Edits to a nanobody against bacterial cytidine deaminase

The target, bacterial cytidine deaminase: MEVDQALVDSIIAFIARRFPGDESEGAAGMYTASGRLILSTAPDTLNDAVSLCHETGCLCEAYTLDDPVTASACVYREATDRYVILAPCGVCQERLFLYGPDVSIAVARKDDPTEWTKVKLGELQPHYWRGALE

The starting nanobody, numbered sequentially along its chain: EVQLVESGGGLVQPGGSLRLSCAASGGTSSRKIMGWFRQAPGKEREFVAAIDTYSGVTAYADSVKGRFTISADNSKNTAYLQMNSLKPEDTAVYYCAKKRKFGRYDWGQGTLVTVSS

Modelled complex:
């Protein structure tokens, strides 16, 4: 499955349910090869060195289920009723690469971060570090 | 929007004590990282103390260890800074902060602490 608006909307709904106030919080959602939707969020940490991406729970659950990730999106509630799309950070891009360069990823539109376009994971890593070892 | 209101600042003699409070309001979660920063005139804002309000784990700047204690009362959505053995060097505006994602903070407006004879 590829990223679609239903995935993004499911993440937004999850943020609203889990965090019923209007504080800034985020979550990730992933589709798997069997057609599952997995949702996860992550806590703030006192020590930034041990922070977790919103995607971490999804990645671990997909592995536990032996059900590969095919699509991923991350959404952040920046303010009341304002949800922005975040591309995966470098750590999460490396972890997602466990599922290959064809994983469908939502990225923010350059002119409007509340809207998104889809890319393949490999497009975010045009100079992937292992390329020198091939 | 999260709003942070500090109170408890004032004038105190060296060796004295003050207790600062920071009440958080707005769409707050049940768990947060709260802290205090301070800014002396002509200096940059510096970290003082932080607490994870769920676990109670704390962190302190070296300059205040053993003298300051941060705590939280989750039923009141309030963080406290007990400042003992105050020195003139502790004179600053003290800002309450709530940690956000991506290294950002929500800030209070500050409360002035003056330590002088």
């Amino acid at each position: 499955m590829e990223v679609d608006q239903a995935l993004v909307d499911s993440i937004i709904a999850f943020i609203a349910r889990r965090f019923p106030g209007d504080e800034s919080e985020g979550a990730a959602g992933m589709y798997t090869a069997s057609g599952r939707l997995i949702l996860s969020t992550a806590p703030d940490t006192l020590n930034d060195a041990v922070s977790l991406c919103h995607e971490t729970g999804c990645l671990c659950e997909a592995y536990t289920l032996d059900d590969p990730v095919t699509a991923s999106a991350c959404v952040y509630r920046e303010a009341t009723d304002r949800y922005v799309i975040l591309a995966p950070c470098g750590v999460c891009q490396e972890r997602l690469f466990l599922y290959g360069p064809d994983v469908s990823i939502a990225v923010a539109r350059k002119d409007d971060p509340t809207e998104w376009t889809k890319v393949k994971l490999g497009e975010l890593q045009p100079h992937y570090w292992r390329g020198a070892l091939e | 929007e999260v709003q942070l209101v500090e109170s408890g600042g004032g004038l105190v003699q060296p060796g004295g004590s003050l207790r600062l409070s920071c009440a958080a309001s707005g769409g707050t979660s049940s768990r947060k990282i709260m802290g205090w920063f301070r800014q002396a005139p002509g200096k940059e804002r510096e970290f003082v103390a932080a607490i994870d309000t769920y676990s109670g784990v704390t962190a302190y700047a070296d300059s205040v260890k053993g003298r300051f204690t941060i705590s939280a009362d989750n039923s009141k959505n309030t963080a406290y800074l007990q400042m003992n053995s105050l020195k003139p060097e502790d004179t600053a505006v003290y800002y309450c902060a709530k940690k956000r994602k991506f290294g950002r903070y929500d800030w209070g407006q500050g409360t002035l602490v003056t330590v002088s004879s």

All structures and outcomes described here are computed predictions, not measurements.

The first variant makes two edits to the starting binder, Val57Ile in CDR2 and Lys101Arg in CDR3. Val57 rests against target Leu46, while Lys101 forms a salt bridge with target Asp44 and a hydrogen bond to the Ala42 backbone. Predicted affinity falls sharply, and no reliable bound arrangement emerges. Both edits preserve chemical character but add bulk, so either may fit poorly. The starting sequence remains the working design.

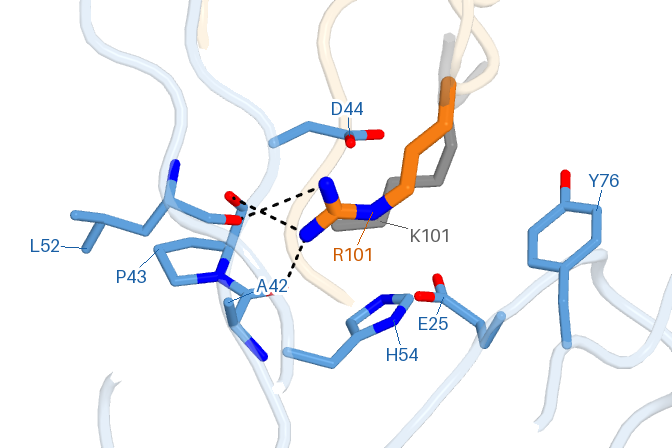
Lys101Arg near target Glu25, Ala42 and Asp44, with the old side chain gray, the new one orange and target residues blue. Here and below, any dashes link polar atoms that lie close in one sampled model; the description keeps to bonds found in a majority of the models.

The next variant pairs Gly27Lys, at a CDR1 residue that grazes target Asp22 and Glu23, with Lys101Thr. Once these are introduced, the modelled interaction weakens greatly, and the binder cannot be placed with confidence. Threonine lacks the charge and reach to bridge to Asp44, a plausible cause, though Gly27Lys may contribute. Both edits are dropped.

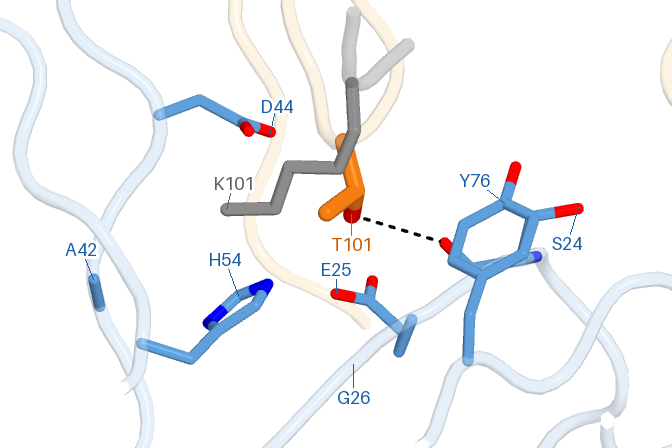
Lys101Thr with target Glu25, Ala42 and Asp44.

Ala59Trp enlarges a CDR2 residue that has no consistent contact with the target. For predicted binding, the edit is strongly detrimental and is discarded. With no dependable model of the complex, and no contact to lose, the cause is unclear.

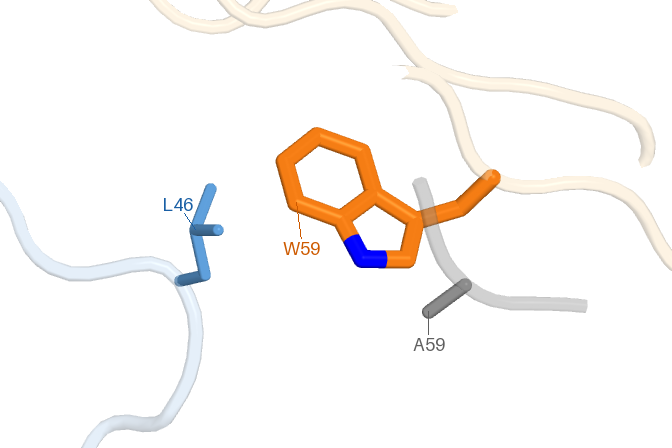
Ala59Trp and target Leu46.

Asp52Tyr in CDR2 comes together with Arg100Lys in CDR3. Asp52 has no lasting target contact, and Arg100 hydrogen-bonds to target Ser24. The modelled interface is likely better than that of the working design, and both edits are kept. Tyr52 lies against target Leu46 and hydrogen-bonds to its backbone, while binder Val57 loses contact with that leucine. Lys100 only brushes the target, but Lys101 gains a salt bridge to target Glu25. Tyrosine seems well suited to an exposed leucine, offering a ring for the side chain and a hydroxyl for the backbone, though this pair does not separate the two edits.

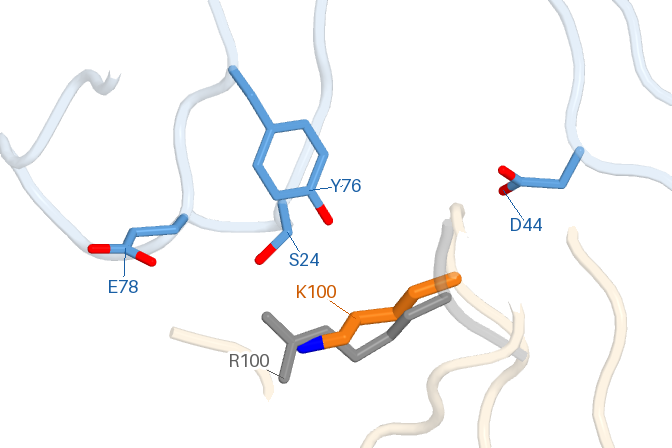
Arg100Lys with target Ser24, Asp44 and Tyr76.

Gly27Trp and Phe102Trp place a tryptophan in each of two loops. Gly27 barely reaches target Glu23, and Phe102, in CDR3, sits against target Tyr76 and Leu86. Predicted affinity rises, and both edits enter the working design. Trp27 lies against Glu23, while Trp102 keeps the phenylalanine's partners and also reaches target His54. Binder Lys98 now bridges to target Asp44, Lys101 rests on Ala42, and the Gly103 backbone hydrogen-bonds to Asp48. The broad rings probably cover more surface and help seat CDR3, but their separate shares are unknown.

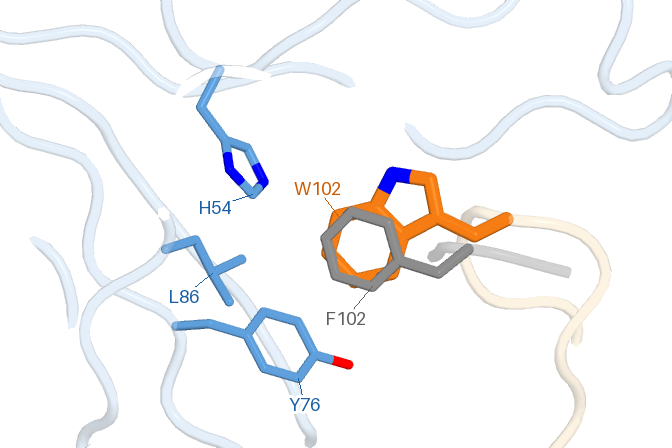
Phe102Trp with target His54, Tyr76 and Leu86.

Gly103Lys adds a side chain to the CDR3 residue whose backbone bonds to target Asp48. With this edit, the modelled interaction persists essentially unaltered, so glycine stays. Lys103 retains the backbone bond and leans on Asp48 without forming a salt bridge. Bringing opposite charges close is apparently not enough here.

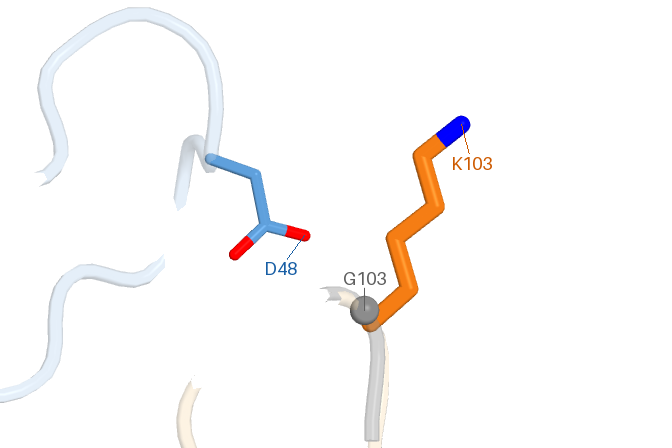
Gly103Lys beside target Asp48.

Gly26Arg alters a CDR1 residue that makes a backbone-to-backbone hydrogen bond with target Asp22. For predicted binding, it is detrimental and is not retained. Arg26 forms a salt bridge with Asp22, but the backbone bond disappears, as do the contact of binder Trp27 with target Glu23 and the bridge from Lys98 to Asp44. Glycine may permit a close approach of the backbones that is worth more than an exposed ion pair.

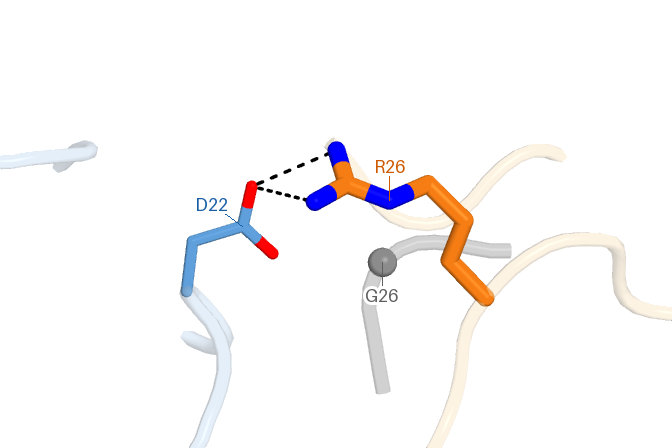
Gly26Arg beside target Asp22.

Tyr52Phe is combined with Lys98Glu in CDR3. Tyr52 touches both the side chain and backbone of target Leu46, and Lys98 pairs with target Asp44. The modelled interface is likely far worse than that of the working design, which stands. No trustworthy complex is obtained. Glutamate would face a like charge at Asp44, and phenylalanine lacks the hydrogen-bonding hydroxyl, so either edit could be responsible.

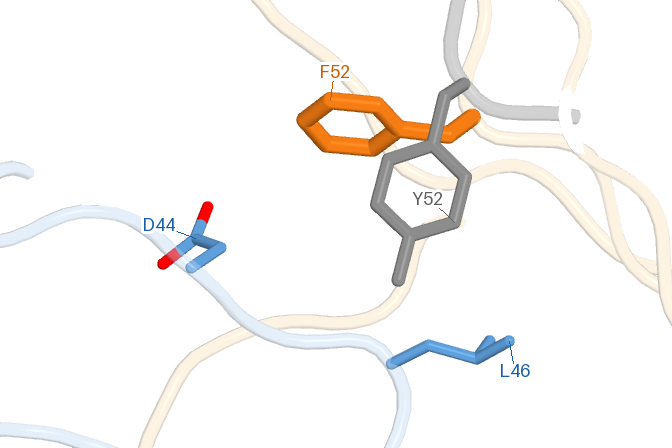
Tyr52Phe with target Asp44 and Leu46.

Tyr52Phe is then made alone, removing only the hydroxyl from the ring beside target Leu46. Predicted affinity drops steeply, and tyrosine is retained. Phe52 still rests on the leucine but no longer bonds to its backbone. This isolated edit suggests that the hydrogen bond is a major anchor, for which nonpolar contact cannot substitute.

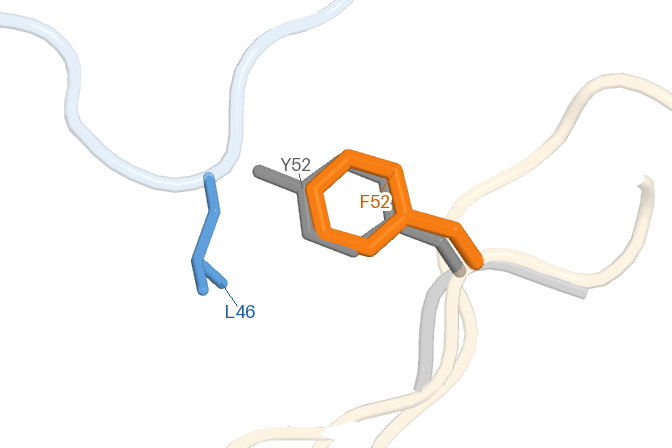
Tyr52Phe beside target Leu46.

Thr28Ser removes a methyl group from a CDR1 residue with no stable target contact. Once it is introduced, the modelled interaction strengthens, and serine joins the working design. Ser28 nestles against target Phe19 and Pro20 and makes hydrogen bonds with Glu23, one through the backbone. Binder Lys99 also gains contact with target Leu46. The smaller, unbranched side chain probably settles more easily against this target loop while still supplying a hydroxyl.

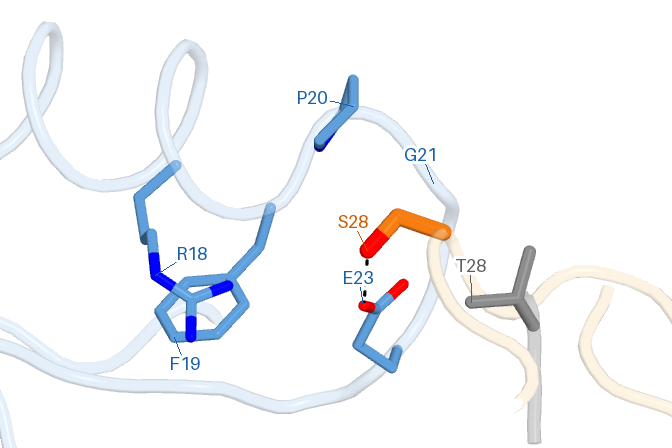
Thr28Ser with target Phe19, Pro20 and Glu23, the old binder overlaid on the new pose.

Trp27Arg, which replaces the ring lying on target Glu23, is paired with Tyr52Phe at the Leu46 contact. For predicted binding, the combination is highly detrimental and is set aside. Arg27 touches target Gly21 and makes a backbone-to-backbone bond with Asp22, while binder Gly26 loses its own bond to Asp22 and Ser28 loses its Pro20 contact and backbone bond to Glu23. Phe52 again lacks the bond to Leu46. Since that edit alone causes a large predicted loss, the effect of Arg27 is uncertain.

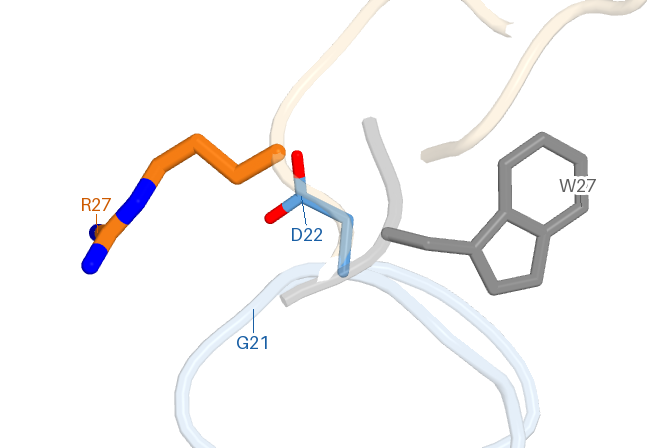
Trp27Arg with target Gly21 and Asp22, the old binder overlaid on the new pose.

Gly26His and Lys98Arg change the residues that bond to the target's Asp22 backbone and Asp44 side chain, respectively. The modelled interface is likely worse, and neither edit is carried forward. His26 hydrogen-bonds to Asp22 and touches Glu23, but the backbone pairing is gone, and Arg98 bridges to Glu23 instead of Asp44. Binder Lys32 gains bridges to target Glu23 and Glu25, yet Val2, Trp27 and Lys101 each lose a contact, and binder Arg31 approaches the like-charged target Arg18. As with Gly26Arg, new polar contacts seem not to repay the disruption of existing ones.

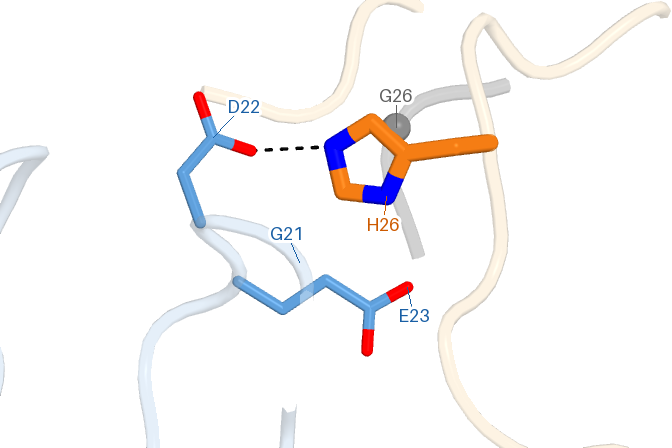
Gly26His with target Gly21, Asp22 and Glu23.

Lys99Asn and Arg104Trp both lie in CDR3. Lys99 bridges to target Asp48, hydrogen-bonds to the Thr45 backbone and rests on Leu46, whereas Arg104 only skims target Tyr76. Predicted affinity falls greatly, with no credible bound structure, and the working design is unchanged. Short, neutral asparagine is unlikely to fill all three roles of the lysine, though the bulk of Trp104 may also interfere.

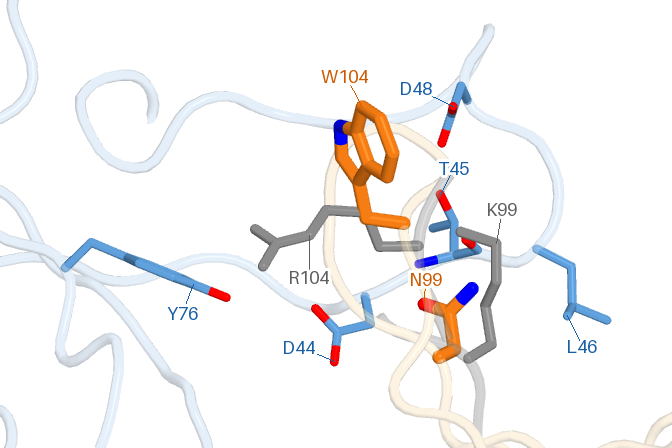
Lys99Asn and Arg104Trp with target Thr45, Leu46, Asp48 and Tyr76.

Ser28Thr restores the methyl group beside target Phe19, Pro20 and Glu23, while Arg104Lys changes the residue that skims Tyr76. With both in place, the modelled interaction weakens, and they are dropped. Thr28 only grazes Pro20, and Lys104 has no regular partner. Binder Val2 leaves target Asp22, and Arg31 again nears target Arg18. The loss agrees with the earlier preference for serine, although Lys104 may share in it.

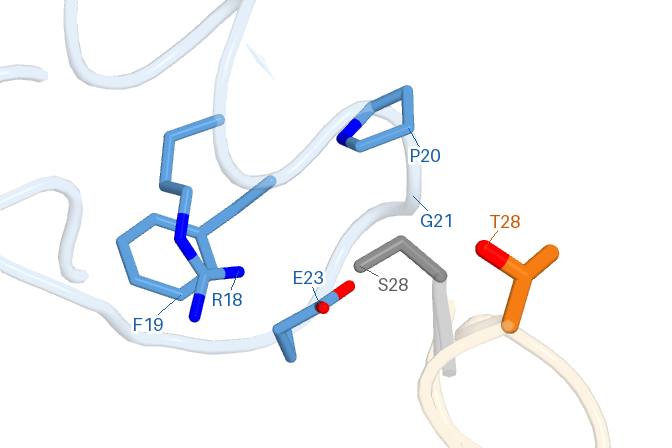
Ser28Thr with target Phe19, Pro20 and Glu23.

Ser28Lys lengthens the side chain next to target Phe19, Pro20 and Glu23, and Lys99Tyr replaces the partner of target Thr45, Leu46 and Asp48. For predicted binding, the pair is severely detrimental and is not adopted. The complex cannot be modelled with confidence. Lysine may be too large for position 28, and tyrosine cannot form a salt bridge with Asp48, but the two effects are not separable.

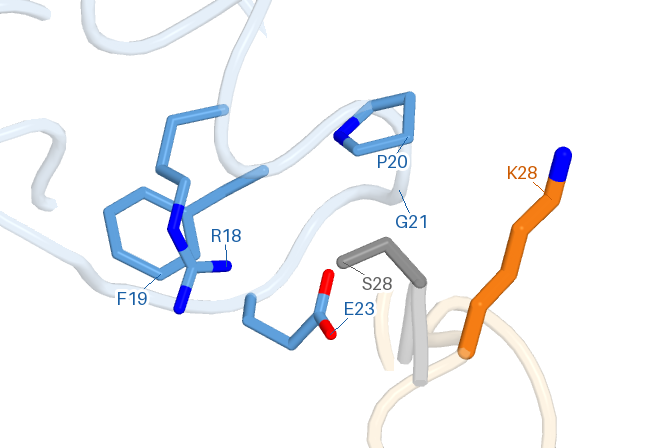
Ser28Lys with target Phe19, Pro20 and Glu23.

Gly103His returns to the residue whose backbone bonds to target Asp48. The modelled interface is likely about equal to that of the working design, which keeps glycine. His103 preserves the backbone bond, adds another hydrogen bond and lies against Asp48, while binder Ser28 gains a bond to the target's Gly21 backbone. As with lysine, the added contacts bring no evident benefit, suggesting that this position works mainly through its backbone.

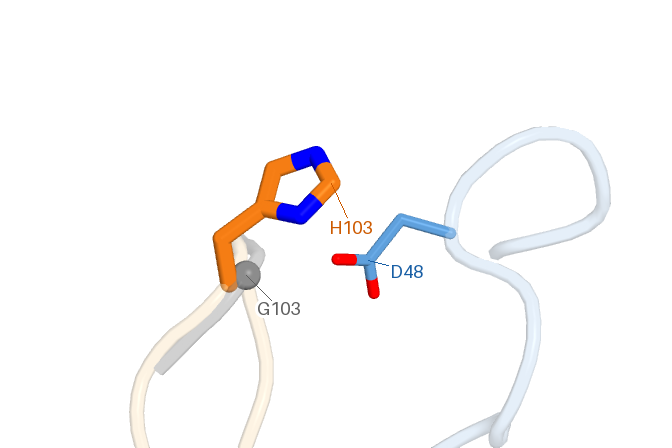
Gly103His beside target Asp48.

Ser28Thr, at the contact with target Phe19, Pro20 and Glu23, is combined with Trp102Phe, which shrinks the ring resting on target Tyr76 and Leu86. Predicted affinity falls, and neither edit is kept. Thr28 retains the bonds to Glu23 this time and touches Pro20 and Gly21, but misses Phe19. Phe102 keeps both partners, although binder Lys99 loses target Leu46 and Gly103 loses its bond to Asp48. Threonine can therefore make the polar contacts, so the loss may reflect a subtler change in fit at either position.

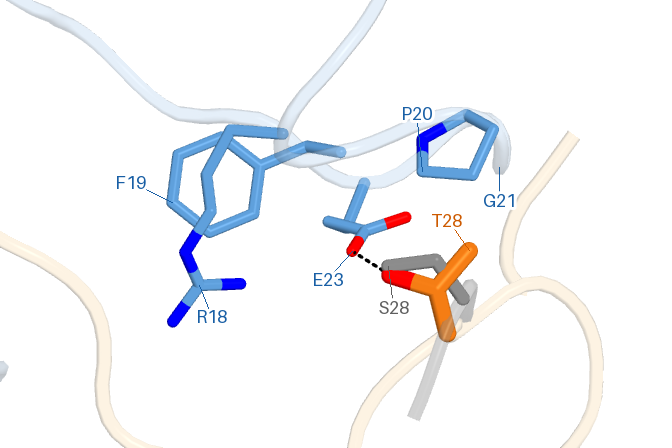
Ser28Thr with target Phe19, Pro20, Gly21 and Glu23.

The best design overall carries Gly27Trp, Thr28Ser, Asp52Tyr, Arg100Lys and Phe102Trp. Its predicted binding is far better than that of the starting nanobody, and its interface is modelled with moderate confidence.

Its sequence is: EVQLVESGGGLVQPGGSLRLSCAASGWSSSRKIMGWFRQAPGKEREFVAAIYTYSGVTAYADSVKGRFTISADNSKNTAYLQMNSLKPEDTAVYYCAKKKKWGRYDWGQGTLVTVSS

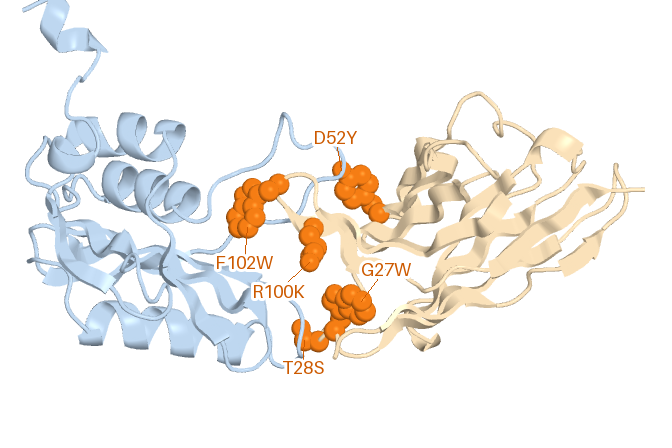
The whole complex, with the target pale blue, the binder pale orange and side chains that differ from the start as orange spheres.

The predictions favor a binder that fits closely against two acidic target loops. Along target Phe19 to Glu23, they favor glycine at binder position 26 for backbone pairing and a small serine at 28, with Trp27 lying on Glu23. At target Leu46, they favor Tyr52 with its hydroxyl intact, flanked by nonpolar contacts from Ile33 and Ala50. In CDR3, Lys98, Lys99 and Lys101 meet target Asp44, Asp48 and Glu25, and Trp102 covers Tyr76 and Leu86, while position 103 tolerates glycine, lysine or histidine.

The clearest edits to avoid are phenylalanine at 52, tryptophan at 59, arginine at 26 and threonine at 28. Every variant replacing Lys98, Lys99 or Lys101 also has weaker predicted binding, though each carries a second edit. Despite the acidic surface, the predictions favor preserving backbone hydrogen bonds and established salt bridges over simply adding positive charge.